User: The target is the bacterial ribosomal silencing factor RsfS: MTEDVARGDHTLAVSRMLAQRAAELLLEKKCEDVKILDVHGLTSATSFFVIATADSERKAEAAYEHVVEELKHEDERPLHVEGGESLHWVLIDYFDVVVHVFMPDERRFYDLESLWADAPVTEVEPPPDA

The starting nanobody, numbered sequentially along its chain, is: EVKLVESGGGLVQPGGSLRLSCAASGFVFIIIAMGWYRQTPGKQRDLVADISANGRANYGDSVKGRFTISRDNTKNTVYLQMNSLKPEDTAVYYCAAIDLLDVRYYYWGQGTQVTVSS

Predicted structure:
């Protein structure tokens, strides 16, 4: 039995699972360079960033819509979705998890990973063929 | 709420220089980019220059080599050094900022007039 089911830690554990799930959904839509930044000890604004690259507007739209739709079926609804009109930077705010889908130029310009260089990073890869 | 306070606009002769500054306060989380846009009457705001929190800068084509954007990370203040000013640089210059969690909201200052004329 993991400590994450203990009453005192269940909120962070749930947020970590949500971040992992969002990252997997982005990979299903072929987003690249998918990372989870654990910022819970570095800021009070949120617990995790999920960052991914979509190399076209069409891919960015497909990816963010997939995340929102699949998480809705799991009873997770975002507080906000921003940037769905331009698709160069889409932000999906799940309160304790914030998902960022960038086109390549925007990812390099904003460079969130350097701003949060002290955050533990999980590089999320597609699951093995099973 | 993000609040932007601008200074440095004015009247200058062609070939002259001005330095604009803009200080941000009241941000929700962290300001990940700041910049300057300009607008002439009846036209859309055009990017002059912006700069990310990490110091990466972009410039509009018409100002490359003449304008320099810089940022003081400790004061959340952005500067625009404008050299070799031309009459076509005449516009209202607006400071803009993006908070990381509020990406749809460019926060805007009230604008400062720059007039380049003899």
């Amino acid at each position: 039995m993991t400590e994450d089911v203990a009453r005192g830690d269940h909120t962070l554990a749930v947020s970590r699972m949500l971040a992992q799930r969002a990252a997997e959904l982005l990979l299903e839509k072929k987003c690249e360079d998918v990372k989870i930044l654990d910022v819970h000890g570095l800021t009070s604004a949120t617990s995790f960033f999920v960052i991914a690259t979509a190399d076209s507007e069409r891919k960015a739209e497909a990816a963010y819509e997939h995340v929102v739709e699949e998480l809705k079926h799991e009873d997770e609804r975002p507080l906000h979705v921003e940037g769905g009109e331009s698709l160069h930077w889409v932000l999906i705010d799940y309160f304790d998890v914030v998902v960022h889908v960038f086109m390549p130029d925007e990812r390099r310009f904003y460079d969130l990973e350097s701003l949060w260089a002290d955050a533990p990073v999980t590089e999320v890869e597609p699951p093995p063929d099973a | 709420e993000v609040k932007l306070v601008e200074s440095g606009g004015g009247l200058v002769q062609p070939g002259g220089s001005l330095r604009l500054s803009c200080a941000a306060s009241g941000f929700v989380f962290i300001i990940i980019a700041m910049g300057w846009y300009r607008q002439t009457p009846g036209k859309q705001r055009d990017l002059v220059a912006d700069i990310s929190a990490n110091g990466r800068a972009n410039y509009g084509d018409s100002v490359k080599g003449r304008f320099t954007i810089s940022r003081d990370n400790t004061k959340n203040t952005v500067y625009l050094q404008m050299n070799s000013l031309k009459p076509e640089d005449t516009a209202v210059y607006y400071c803009a900022a993006i908070d990381l969690l509020d990406v749809r909201y460019y926060y805007w200052g009230q604008g400062t007039q720059v007039t380049v004329s003899s």

All structures and outcomes here come from comparing computer predictions, not from measurements. What do the nanobody substitutions I32F and D50T do?

Advisor: They are predicted to impair binding severely. I32 in CDR1 rests against target W89 and Y110, and D50 in CDR2 against target F109. The variant cannot be placed reliably, so crowding by the new ring is only a guess. The starting design remains the baseline.

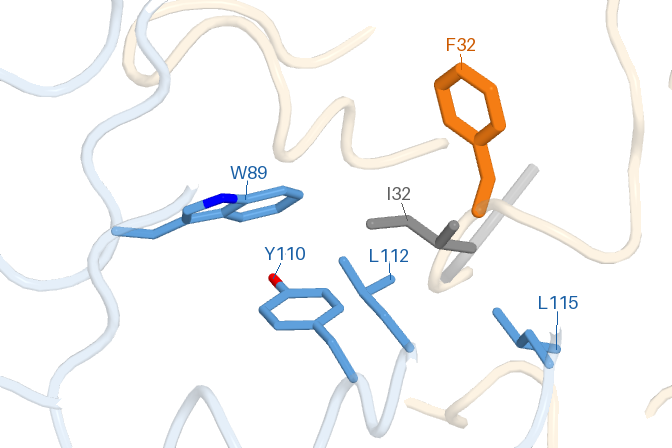
I32F overlaid on the earlier pose near target W89, Y110 and L112, with the old side chain gray, the new one orange and target residues blue. These views use one predicted model apiece and draw its polar contacts as dashes; the text follows the consensus of the predictions, so the two can differ.

User: What about I32L with N54Y?

Advisor: This variant is predicted to bind far more weakly, with no dependable pose. N54 in CDR2 hydrogen-bonds to the target backbone at Y110 and D111. Tyrosine may be too large there, or leucine's different branching may suit the target's aromatic rings poorly.

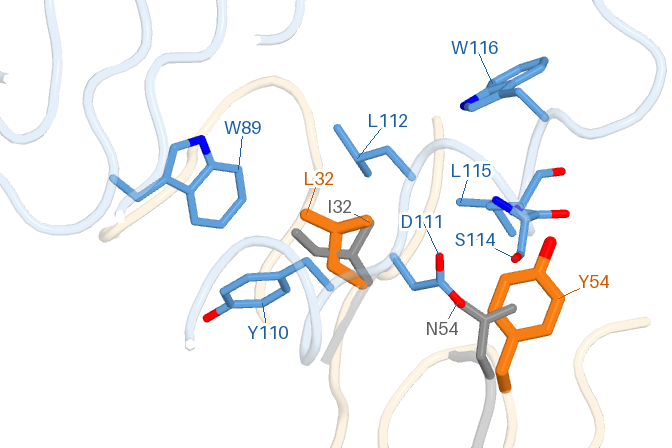
N54Y and I32L beside target W89, Y110, D111 and L115.

User: And R56N with L101M?

Advisor: These are predicted to improve binding, and both enter the baseline. In CDR2, N56 gives up arginine's salt bridge to target D111 but hydrogen-bonds to the backbone of target F109 as well as R108. A short amide may fit this stretch better. In CDR3, M101 keeps leucine's contact with target V98, and elsewhere binder I32 gains target L112. Neither substitution can be credited alone.

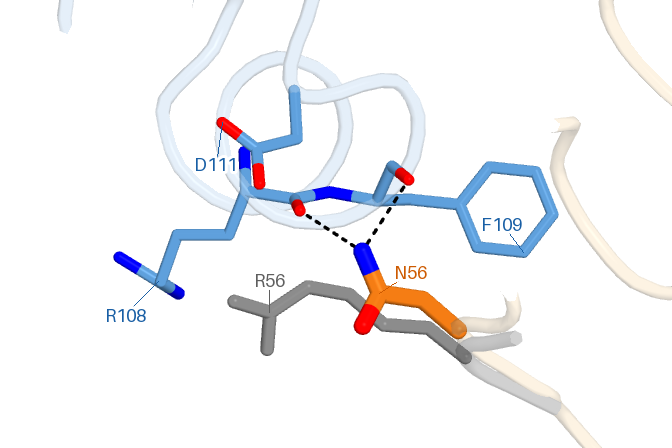
R56N with target R108, F109 and D111.

User: How do I32F and S52R fare?

Advisor: Much weaker binding is predicted. The small S52 in CDR2 lies against target F109 and bonds to its backbone, where arginine may not fit. No trustworthy pose emerges, and I32F could equally be responsible.

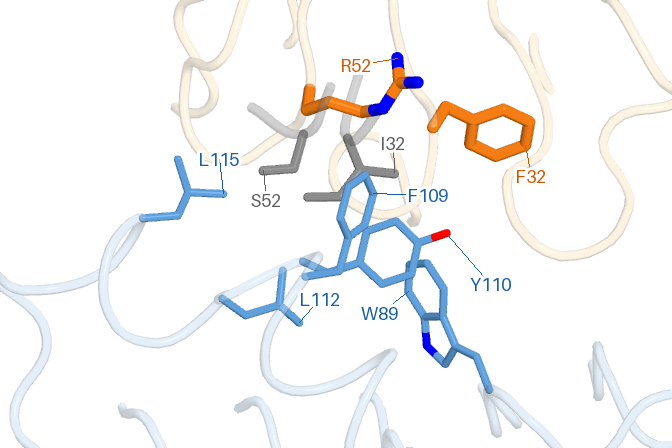
S52R and I32F near target W89, F109 and Y110.

User: What happens with N58I and L100K?

Advisor: The pair is predicted to impair binding greatly. In the baseline, N58 in CDR2 touches target F109, and L100 in CDR3 meets target W89 and W116. Burying a charge in that hydrophobic patch is plausibly costly, though the variant's placement is too uncertain to tell.

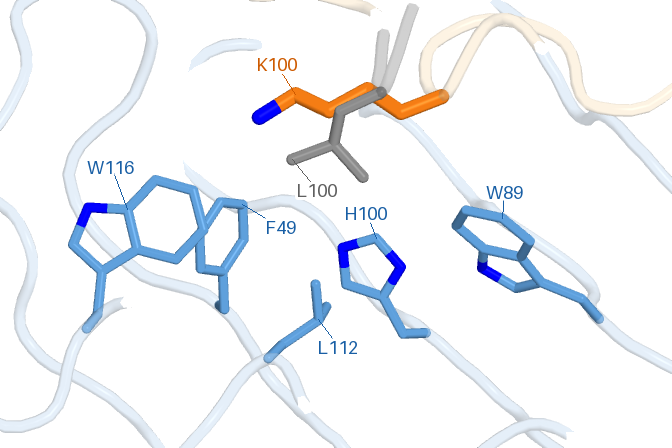
L100K overlaid on the earlier pose, among target F49, W89, L112 and W116.

User: What about F29S and R104S?

Advisor: Predicted binding is essentially unchanged, so the baseline stays. S29 in CDR1 loses phenylalanine's contact with target A45, which binder M101 picks up. In CDR3, S104 trades a salt bridge with target E82 for hydrogen bonds to that residue and the target's G83 backbone. Gains and losses may cancel.

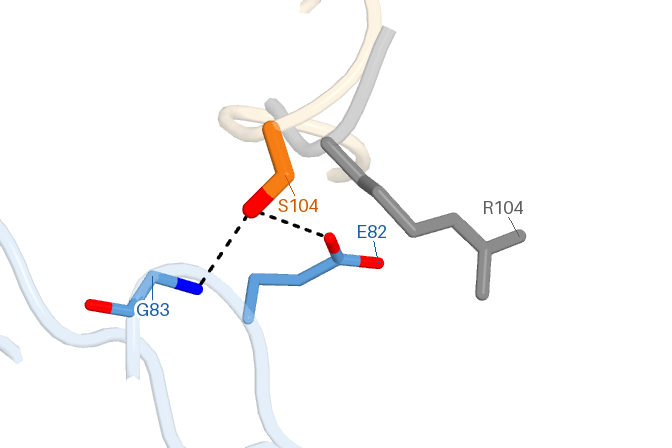
R104S with target E82 and G83.

User: And D50G with N54G?

Advisor: The nanobody is predicted to bind much more weakly. G50 hardly reaches target F109, and G54 loses both the backbone hydrogen bonds and the packing on target S114 and L115. Binder I32 and A53 also lose target L112 and L115, respectively. Two glycines probably remove useful surface and may loosen CDR2.

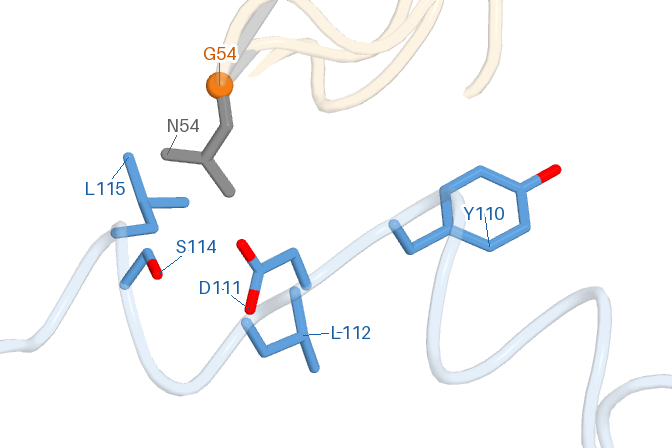
N54G near target Y110, D111, S114 and L115.

User: What do F29T and V103M do?

Advisor: Together they are predicted to impair binding sharply. T29 loses target A45. In CDR3, M103 keeps target W89 and L91 but exchanges target E82 for H100, while binder N54 loses its bond to target Y110. Since the F29S variant is tolerated, the long methionine is the likelier cause, though it is not tested alone.

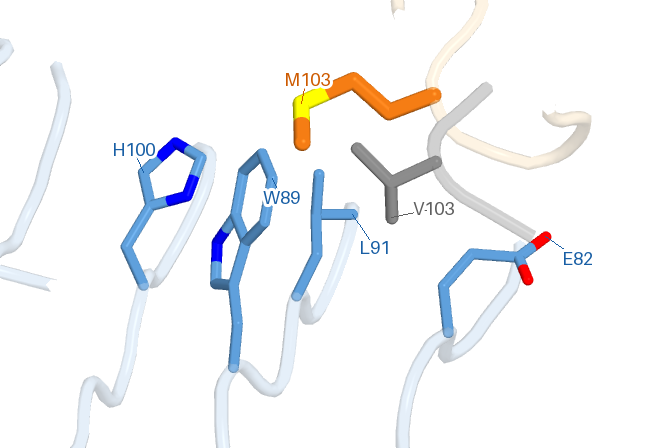
V103M with target E82, W89, L91 and H100.

User: How about D50Y and L100I?

Advisor: A large loss of binding is predicted, without a reliable pose. Tyrosine might crowd target F109, which D50 touches, and isoleucine might disturb the fit of binder L100 against target W89 and W116.

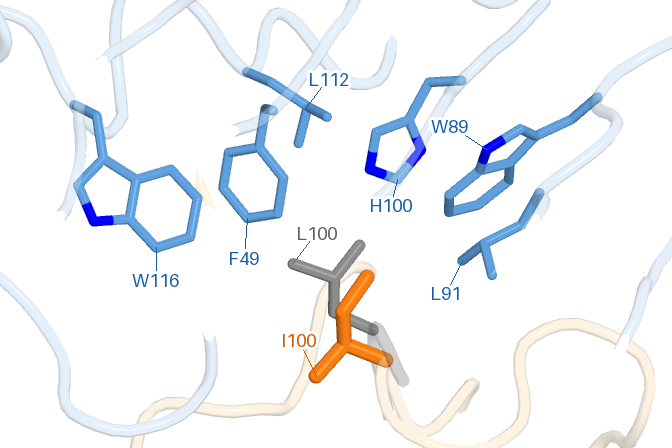
L100I overlaid on the earlier pose, near target F49, W89 and W116.

User: And A33W with M101Q?

Advisor: This variant is predicted to bind far more weakly, and its position on the target is unresolved. A33 in CDR1 only grazes target F109 and Y110, but tryptophan may overfill that gap. Glutamine also puts a polar group where M101 meets the target's nonpolar V98.

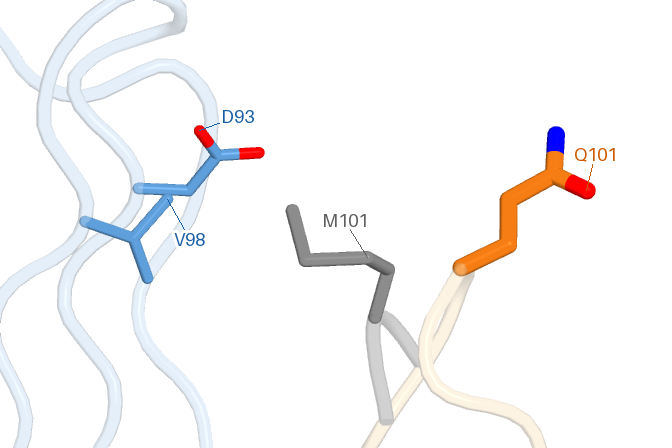
M101Q overlaid on the earlier pose, beside target D93 and V98.

User: What comes of V103I with R104S?

Advisor: The variant is predicted to bind more tightly and becomes the baseline. I103 keeps valine's packing on target E82, W89 and L91, and its backbone now hydrogen-bonds to E82. S104 replaces the salt bridge with hydrogen bonds to target E82 and the G83 backbone, although binder M101 loses target V98. A slightly larger branched residue beside a small polar one may seat CDR3 more closely.

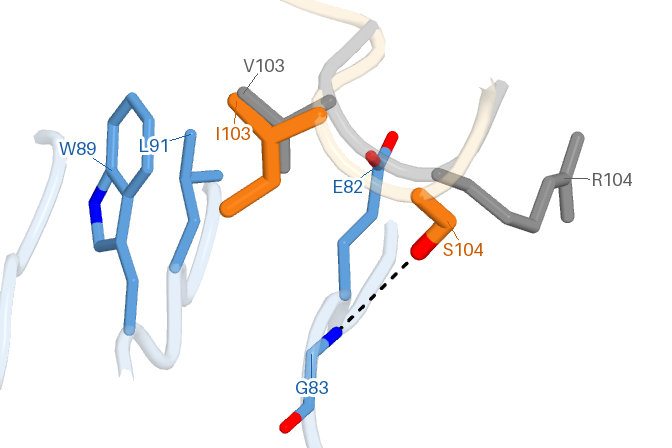
V103I and R104S with target E82, G83, W89 and L91.

User: What about L100V and D102Y?

Advisor: They make little predicted difference and are not kept. The shorter V100 loses target W89 and W116. In the same loop, Y102 removes a negative charge near the target's acidic E82 and leans on target H80. That relief may offset the lost packing.

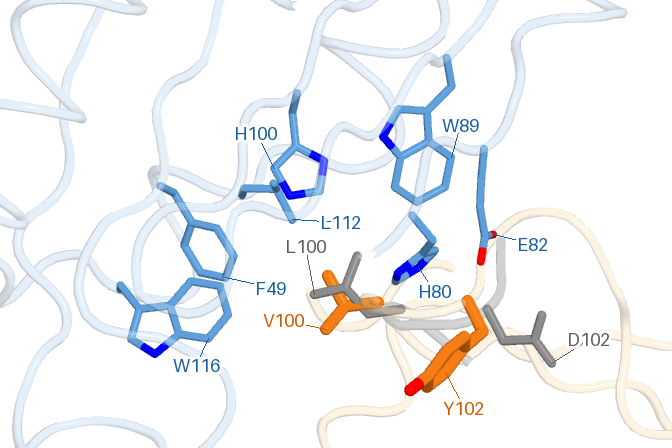
L100V and D102Y near target H80, E82, W89 and W116.

User: And A57T with D102E?

Advisor: Binding is predicted to stay level, so neither is adopted. Position 57 in CDR2 only brushes target F109 with either side chain. E102 keeps the negative charge and scarcely contacts target E82, so little is added.

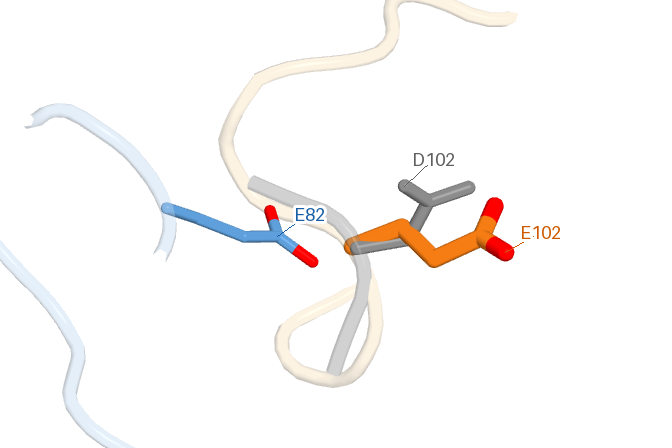
D102E beside target E82.

User: How do S52N and D102S fare?

Advisor: They are predicted to impair binding heavily. N52 retains serine's contacts with target F109, but binder N54 and N56 lose their bonds to the target backbone at Y110 and R108. S102 removes the like charge near target E82. Other variants tolerate changes at 102, which suggests that the larger residue at 52 displaces its neighbours.

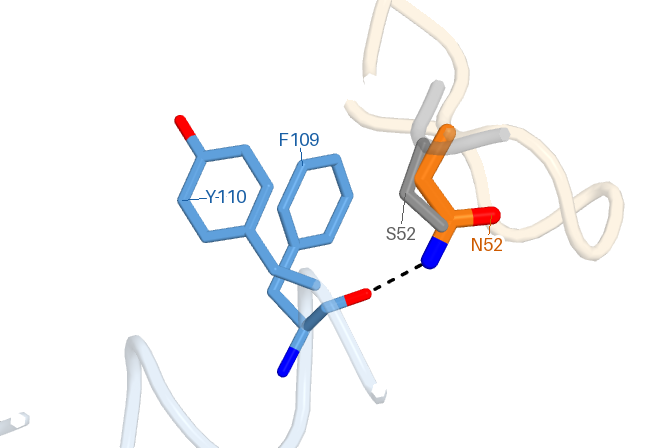
S52N with target F109 and Y110.

User: What do N54V and N58R do?

Advisor: Tighter binding is predicted, and both join the baseline. V54 gives up the hydrogen bonds to target Y110 and D111 and lies against target S114 and L115. R58 keeps the contact with target F109 and adds a salt bridge to target E106. Nonpolar packing and the new charge pair may together outweigh the lost bonds.

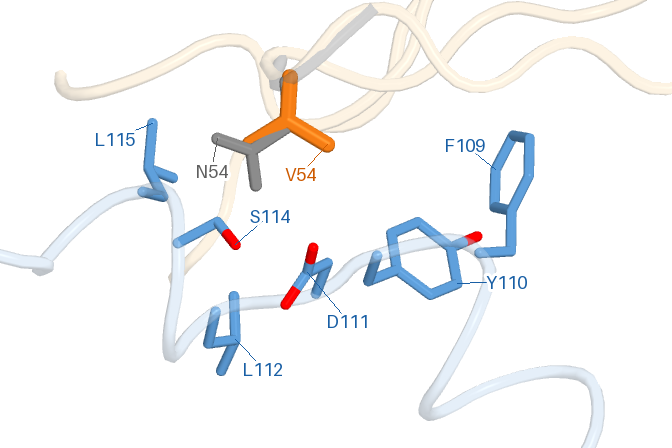
N54V near target Y110, D111, S114 and L115.

User: What about A33L with D102E?

Advisor: Predicted binding hardly moves, and the baseline stands. L33 turns alanine's glancing contact with target F109 and Y110 into real packing, but binder D50 loses target F109, perhaps an even trade. E102 again makes only marginal contact with target E82.

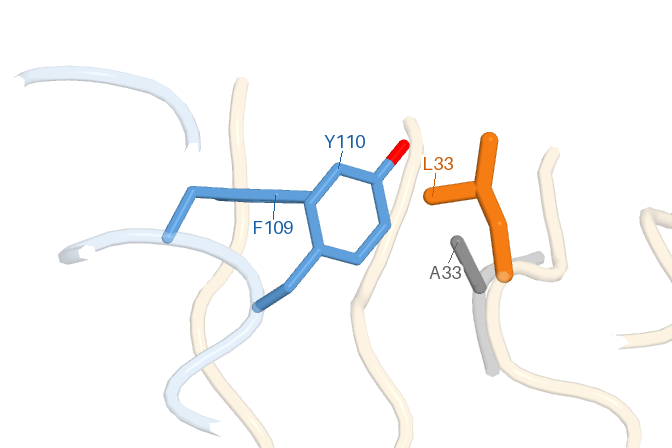
A33L with target F109 and Y110.

User: And R58Q with L100I?

Advisor: This pair is predicted to bind more weakly and is dropped. Q58 still touches target F109 but lacks the salt bridge to target E106. I100 shifts from target W89 to target F49, H100, L112 and W116. Losing either the charge pair or the W89 contact could explain the decline.

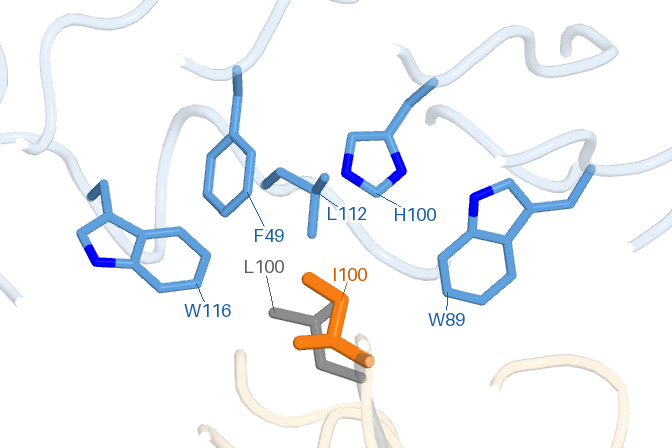
L100I among target F49, W89, H100, L112 and W116.

User: What happens with A33L and M101F?

Advisor: No clear change in binding is predicted, so neither is kept. L33 again settles against target F109 and Y110 as binder D50 loses its contact. F101 leaves target V98 and only skims target H80 and E82, suggesting that the V98 contact is dispensable.

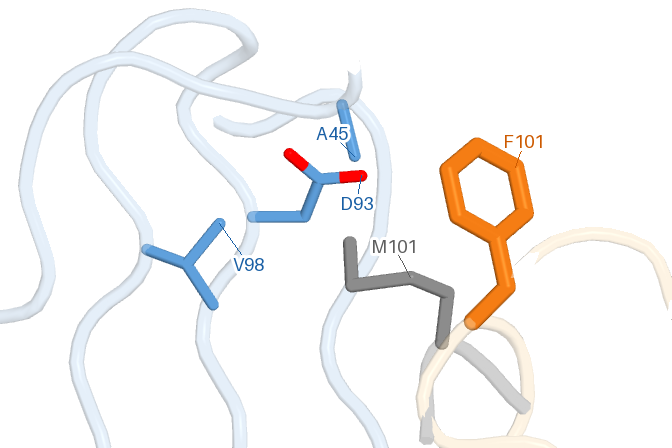
M101F near target A45, D93 and V98.

User: Which design is best overall, and what does this target want from a binder?

Advisor: The best carries N54V, R56N, N58R, L101M, V103I and R104S: EVKLVESGGGLVQPGGSLRLSCAASGFVFIIIAMGWYRQTPGKQRDLVADISAVGNARYGDSVKGRFTISRDNTKNTVYLQMNSLKPEDTAVYYCAAIDLMDISYYYWGQGTQVTVSS

It is predicted to bind far more tightly than the starting nanobody, with a confidently modelled interface.

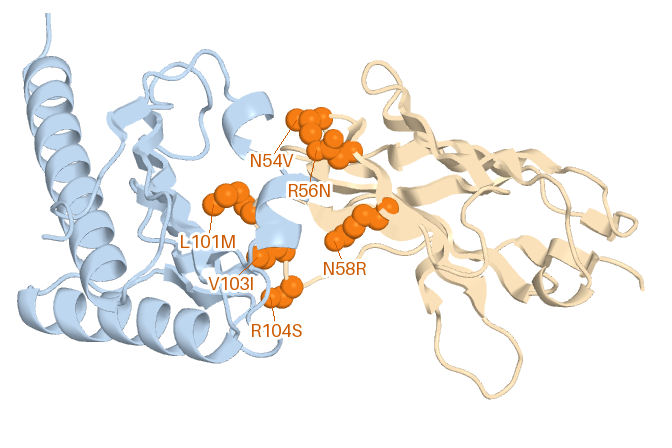
The whole final complex, with the target pale blue, the binder pale orange and side chains that differ from the start as orange spheres.

The predictions favor a hydrophobic centre edged with polar contacts, though paired substitutions make each position's preference an inference. Centrally, binder I32, L100 and I103 set branched aliphatic side chains against target W89, with I32 also reaching target Y110 and L112.

Along the target's surface from E106 to L115, they favor a small serine at binder 52 and a short amide at 56 to bond with the backbone, a compact nonpolar residue at 54, and arginine at 58 to pair with target E106. In CDR3, isoleucine at 103 with serine at 104 provides hydrogen bonds to target E82 and G83. Binder positions 57 and 102 appear more permissive.

The predictions argue against extra bulk at binder 32, 50 or 52, tryptophan at 33, paired glycines in CDR2, a charge at 100 and methionine at 103. Even swapping leucine and isoleucine at 32 or 100 occurs only in variants predicted to bind more weakly, so shape appears to matter alongside hydrophobicity.